The target is the long-chain-fatty-acid--CoA ligase FadD13 from Nocardiaceae.

Target sequence: MIITGGENVYPAEVEEALFDHPAVAEVAVIGTPDEKWGEAICAVVVPRPGATVDLEELRSHAAERIGRYKLPRRLELLNCLPRNAAGKVLKTELRRRYNTLS

Starting binder: GLSEEEEWIRVREAMWEVFDRAFREAKRAGSREEGERIMRRALERGQRALSNSRYPSVRAYPEYQFDRWLRKYRRQQ

Co-folded model of the target and the binder:
């Protein structure tokens, strides 16, 4: 659970809305420290091969399914998500990688 | 053979295509049950295609993608 601007946000809901975007092959949603919001919702995205995606495009698409306060404020692009041997995404590693105030 | 990173690039492309094709077919199915069967057959194809990878995370990838694609299918039904 992410707390942003005093609101509770579940990463899975945001992930499902973002995954529906045709340019998204993989997505993981984490909270990262933010001076204004406490936590900012950060989308870590692996784009589909040959596709490009930016934050406003993802936000516009997801806004059709989830409320504005749940939309990501930060986008990070990767070639692959870090995973354990069982194939589960390692969000602790993503948080460590991106836990900076912006 | 291919490095892990090179193998992952190929694996992501192949699995995305497998599930995207199955998803489009499932949307045209005559029932939700038939659509879900189409999606499960895609999972099985993906699992067979990657069964020989030396990387356990690669072998687990079809099921990870299947869960997300199946949920996407259900949301649109």
């Amino acid at each position: 659970m992410i707390i942003t601007g005093g609101e509770n946000v579940y990463p899975a809901e945001v992930e499902e809305a973002l995954f529906d975007h045709p340019a998204v092959a993989e997505v993981a949603v984490i909270g990262t420290p933010d001076e204004k919001w406490g936590e900012a919702i950060c989308a870590v995205v692996v784009p589909r091969p040959g596709a490009t995606v930016d934050l406003e495009e993802l936000r516009s698409h997801a806004a059709e399914r989830i409320g504005r306060y749940k939309l990501p404020r930060r986008l990070e692009l990767l070639n692959c998500l870090p995973r354990n041997a069982a194939g589960k995404v390692l969000k602790t590693e993503l948080r460590r990688r991106y836990n900076t105030l912006s | 053979g291919l490095s892990e990173e090179e193998e992952w690039i190929r694996v992501r492309e192949a699995m995305w295509e497998v599930f995207d094709r199955a998803f489009r077919e499932a949307k045209r199915a005559g029932s939700r049950e038939e659509g879900e069967r189409i999606m499960r057959r895609a999972l099985e194809r993906g699992q067979r295609a990657l069964s020989n990878s030396r990387y356990p995370s690669v072998r687990a990838y079809p099921e990870y993608q299947f869960d997300r694609w199946l949920r996407k299918y259900r949301r649109q039904q």

Every structure and every effect on binding described here is a computed prediction, not a measurement.

## Mutant 1: R75K

Problem: Does R75K strengthen or weaken the predicted complex?

Solution: It weakens it greatly. R75, in the binder's third helix, packs against target E16, hydrogen-bonds to its backbone and forms salt bridges with target E16 and D20. The mutant has no reliable pose. Lysine keeps the charge, so arginine's reach and broad hydrogen-bonding head probably matter too.

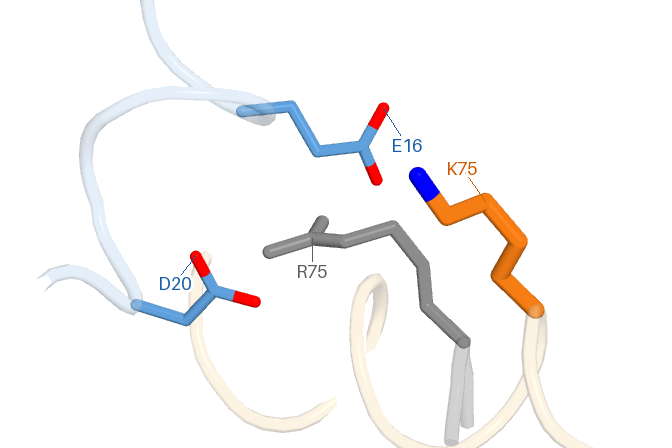
R75K beside target E16 and D20, with the old side chain gray, the new one orange and target residues blue. In every panel, a dashed line is a polar contact in that particular model; the discussion ignores those that don't recur across predictions.

## Mutant 2: R75D

Problem: Quick sanity check on R75D: predicted gain, loss, or wash?

Solution: A large loss, again without a dependable pose. Aspartate is short and negative, so it likely forfeits the salt bridges and repels target E16 and D20.

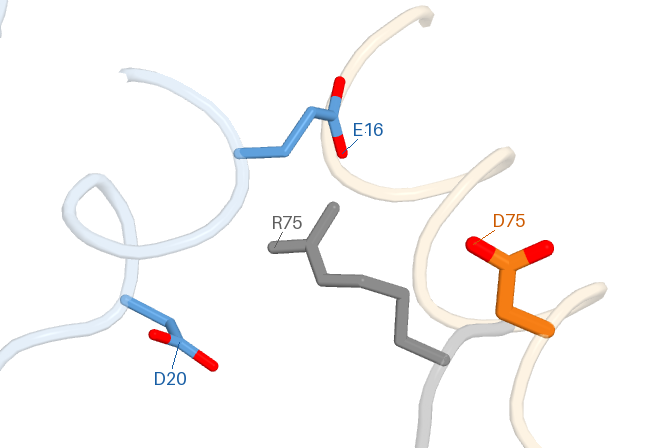
R75D with target E16 and D20.

## Mutant 3: A60L

Problem: Is A60L likely to strengthen binding?

Solution: No, it probably weakens it. A60, in the third helix, only grazes the target loop at A86 and G87. Leucine packs against A86, and binder R68 gains a hydrogen bond to the backbone of target V27. These added contacts do not explain the decline.

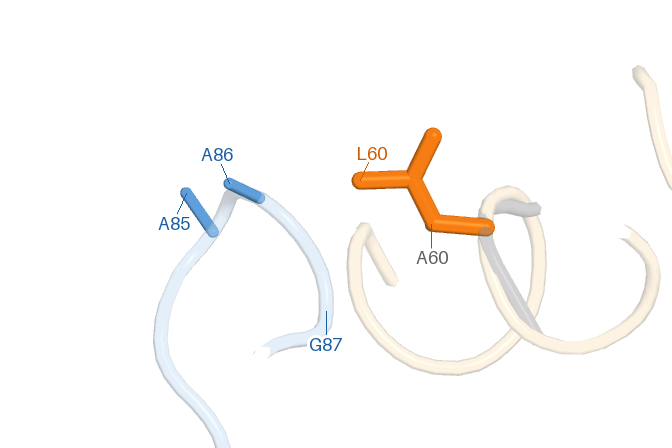
A60L with target A85, A86 and G87.

## Mutant 4: A60S and R71Y

Problem: Do A60S and R71Y strengthen or weaken the modelled complex?

Solution: They weaken it sharply, leaving its pose uncertain. Serine adds polarity beside the target loop, while tyrosine removes the charge pairing the third helix's R71 with target E16. Losing that salt bridge is a plausible cause, but neither substitution is tested alone.

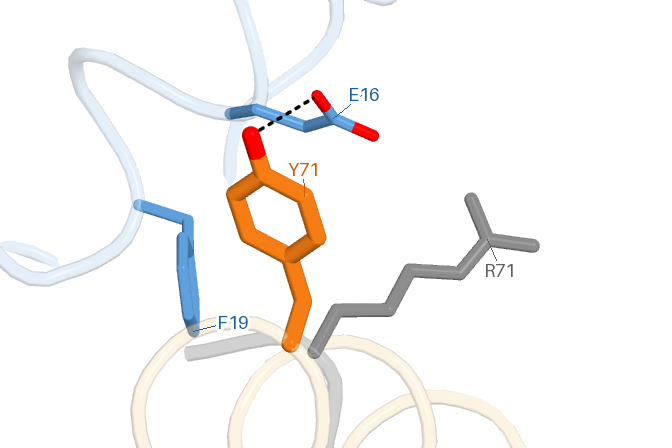
R71Y with target E16 and F19.

## Mutant 5: S57A

Problem: Quick check on S57A: predicted gain, loss, or wash?

Solution: A gain. S57, early in the third helix, merely brushes target N84, A85 and G87. Alanine packs against A85, and their backbones form a hydrogen bond. A small, nonpolar, helix-friendly residue may let the chains sit closer here. This mutant becomes the current lead.

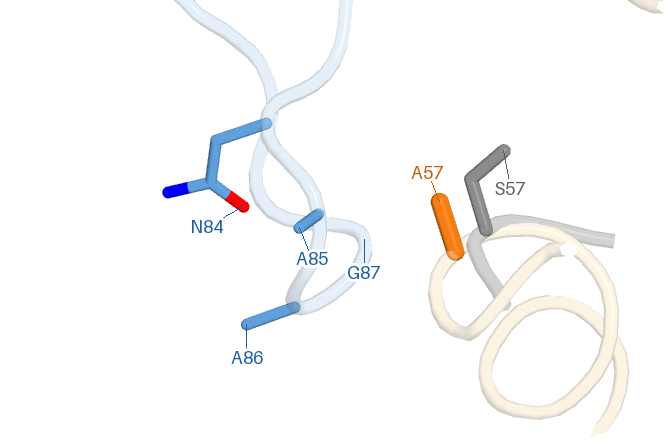
S57A with target N84, A85, A86 and G87.

## Mutant 6: Y61S and Y64F

Problem: Are Y61S and Y64F likely to strengthen binding?

Solution: No, they probably weaken it severely, and no trustworthy pose emerges. In the current lead's third helix, Y61 hydrogen-bonds to target E26 and packs against E26 and R83, while Y64 rests on target R83 and V89. Serine discards a whole ring and phenylalanine only a hydroxyl, suggesting Y61S costs more, though the effects are not separated.

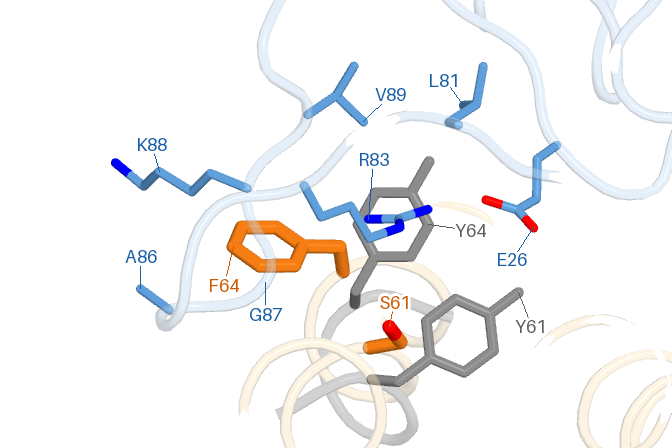
Y61S and Y64F with target E26, L81, R83, A86, G87, K88 and V89.

## Mutant 7: A60L

Problem: With A57 present, does A60L strengthen or weaken the predicted complex?

Solution: It does neither. Leucine again packs against target A86. Binder W8 and I9 gain packing on target C80 and N79, respectively. Binder Y64 trades packing on target R83 for a hydrogen bond to the A86 backbone, and binder Q65 loses its bond to the target A25 backbone. These shifts may cancel out, and A60 stays.

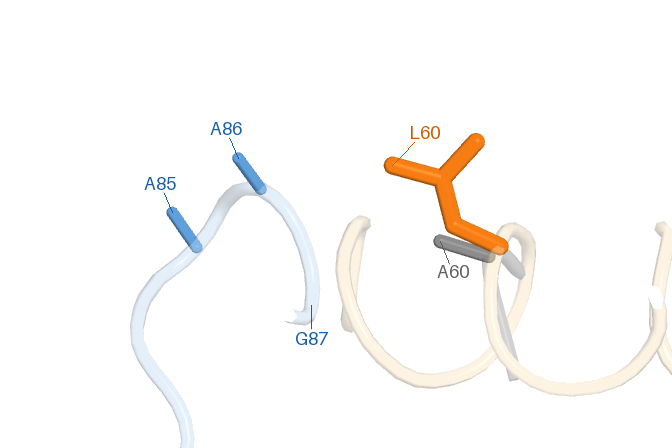
A60L with target A85, A86 and G87.

## Mutant 8: R68E

Problem: Quick sanity check on R68E: predicted gain, loss, or wash?

Solution: A heavy loss, with no credible pose. R68, in the third helix, lies against target F19. Glutamate offers less packing surface and brings negative charge to an acidic part of the target, which probably disfavors docking.

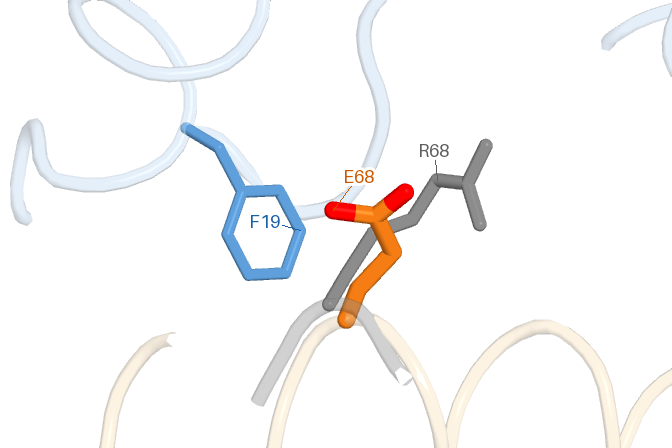
R68E with target F19.

## Mutant 9: W69M and K72W

Problem: Are W69M and K72W likely to strengthen binding?

Solution: No, they probably weaken it greatly, and the pose becomes unreliable. In the third helix, W69 packs against target F19, and K72 against F19 and D20. Methionine gives up a broad ring, while tryptophan replaces a flexible positive side chain with rigid bulk. Either could be responsible.

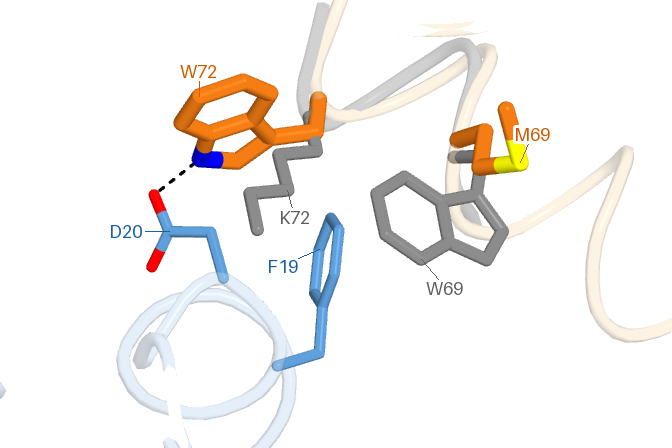
W69M and K72W with target F19 and D20.

## Mutant 10: G46A

Problem: Does G46A strengthen or weaken the modelled complex?

Solution: It weakens it. Neither residue at this position in the binder's second helix makes lasting target contact, and binder R68 gains a hydrogen bond to the target V27 backbone. The contacts offer no explanation, although the added methyl might crowd the binder's fold.

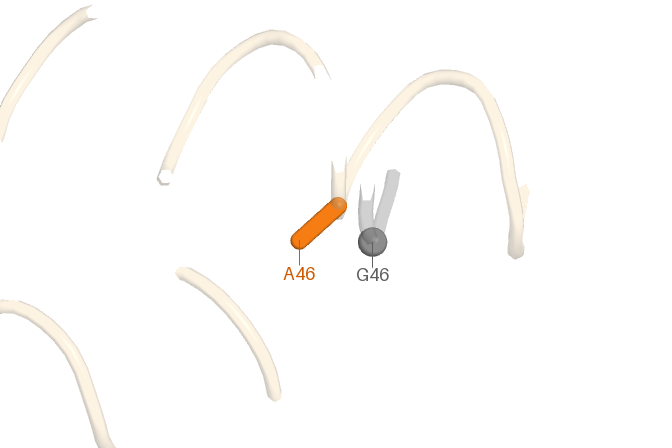
G46A, with no target residue close enough to draw.

## Mutant 11: R10L and R12T

Problem: Quick check on R10L with R12T: predicted gain, loss, or wash?

Solution: A gain. Both lie in the binder's first helix, where position 10 has no stable target contact before or after. R12 packs against target V46 and hydrogen-bonds to the target N79 backbone, whereas threonine only skims target E26, V46 and C80. However, binder W8 now packs on C80, and binder I9 on N79 and C80. The shorter side chain may let these neighbors approach, but credit belongs to the pair. Both enter the current lead.

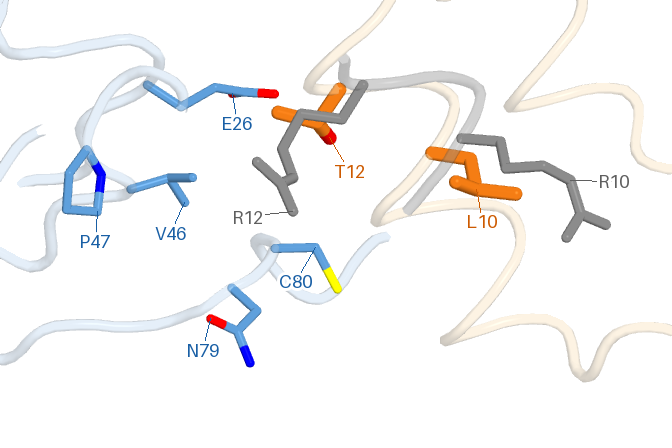
R10L and R12T with target E26, V46, P47, N79 and C80.

## Mutant 12: Y61D

Problem: Is Y61D likely to strengthen binding?

Solution: No, it probably weakens it drastically, leaving no convincing pose. Aspartate removes the ring that packs against target E26 and R83, and likely repels E26, to which tyrosine hydrogen-bonds. This fits the earlier result involving Y61S.

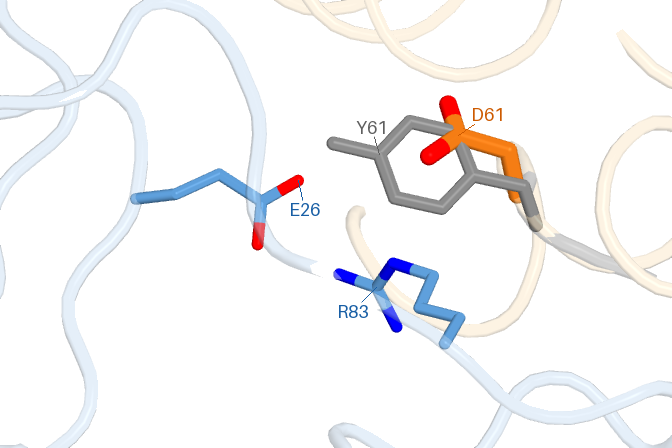
Y61D laid onto the earlier design's pose, with target E26 and R83.

## Mutant 13: V11A

Problem: Does V11A strengthen or weaken the predicted complex?

Solution: It strengthens it. Neither residue at this first-helix position holds a target contact, and binder R68 loses a hydrogen bond to the target V27 backbone. The contacts do not account for the improvement, but alanine may suit the helix better than branched valine. V11A joins the current lead.

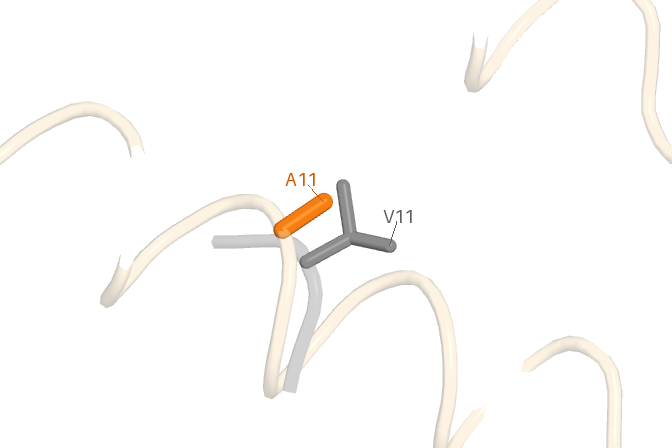
V11A, with no target residue near enough to show.

## Mutant 14: W16Y

Problem: Quick sanity check on W16Y: predicted gain, loss, or wash?

Solution: A wash. W16, in the first helix, packs against target A25, R48 and P49. Tyrosine preserves this and adds a hydrogen bond to the target P22 backbone. Either aromatic ring appears adequate, and the current lead keeps W16.

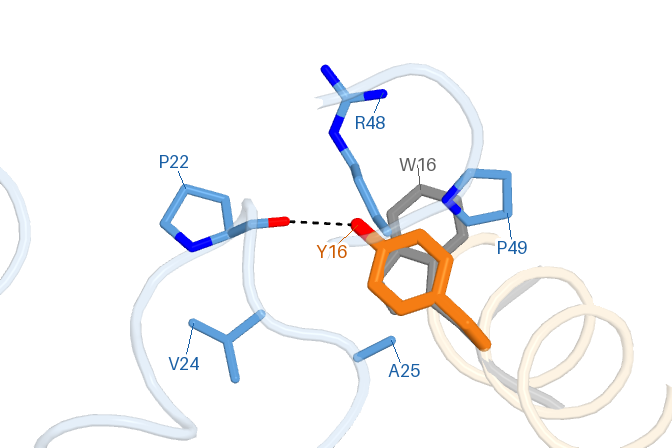
W16Y with target P22, V24, A25, R48 and P49.

## Mutant 15: N52R and Y61D

Problem: Are N52R and Y61D likely to strengthen binding?

Solution: No, they probably weaken it greatly, and the pose is unresolved. N52 sits in a binder loop without lasting target contact. Y61D again removes the ring from target E26 and R83. Its effect alone on an earlier lead suggests it suffices to explain the loss.

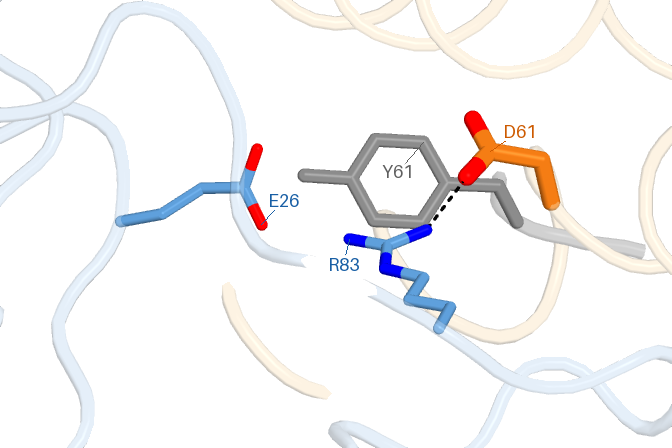
Y61D with target E26 and R83.

## Mutant 16: R68K and R75N

Problem: Do R68K and R75N strengthen or weaken the modelled complex?

Solution: They weaken it greatly. Binder R68 now packs on target F19 and forms a salt bridge with target E26, and lysine preserves both roles. Asparagine loses R75's hold on target E16 and D20. Around target E26, binder Q65 gains a hydrogen bond and binder T12 loses its packing. R75N is the likelier cause, consistent with the other substitutions there.

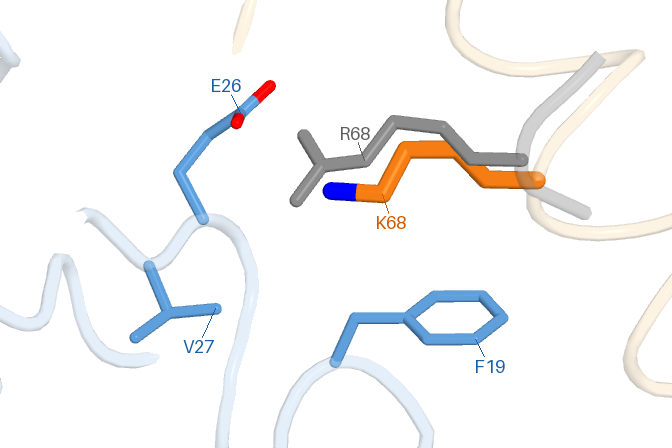
R68K with target F19, E26 and V27.

## Mutant 17: E17L and K72Q

Problem: Quick check on E17L with K72Q: predicted gain, loss, or wash?

Solution: A large loss. Leucine drops the first-helix E17's faint contact with target P49. Glutamine keeps K72's packing on target D20 and adds a hydrogen bond, but binder R75 loses its salt bridge to D20. Binder A57 gains packing on target A85, and binder Q65 a hydrogen bond to target E26. Weaker charge pairing at D20 may outweigh these additions, though neither substitution is isolated.

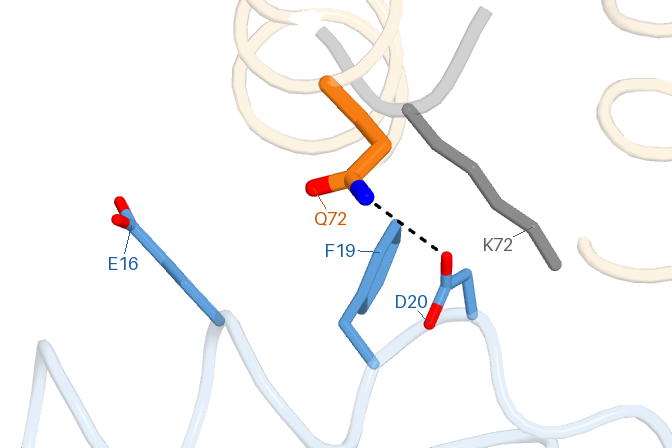
K72Q with target E16, F19 and D20.

## What the predictions favor

The best design is mutant 13, carrying R10L, V11A, R12T and S57A. Its interface is modelled with confidence, and it is predicted to bind far better than the starting binder.

Final binder: GLSEEEEWILATEAMWEVFDRAFREAKRAGSREEGERIMRRALERGQRALSNSRYPAVRAYPEYQFDRWLRKYRRQQ

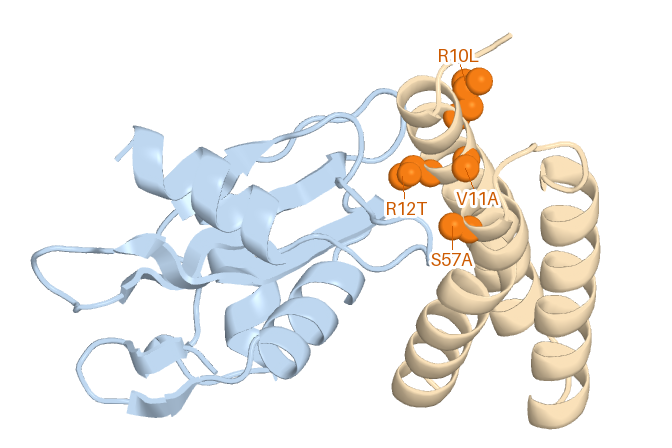
The final complex, with the target pale blue, the binder pale orange and side chains that differ from the start as orange spheres.

The predictions favor positive side chains on the binder's third helix, facing the target's acidic helix: R71 at E16, K72 at D20, and especially R75 at both, where even lysine falls short. Target F19 takes packing from binder W69 and a long positive residue at 68, which also pairs with target E26. Binder Y61 supplies a ring and hydrogen bond at target E26, with further packing on R83.

On the first helix, they favor hydrophobic W8 and I9 around target N79, C80 and R83, and tryptophan or tyrosine at 16 against target A25, R48 and P49. Alanine is favored at binder positions 11 and 57, as is the pairing of L10 with T12.

They argue against acidic residues at binder positions 61, 68 and 75, and against enlarging binder G46, while leucine at 60 brings no benefit. An added contact alone does not guarantee stronger predicted binding.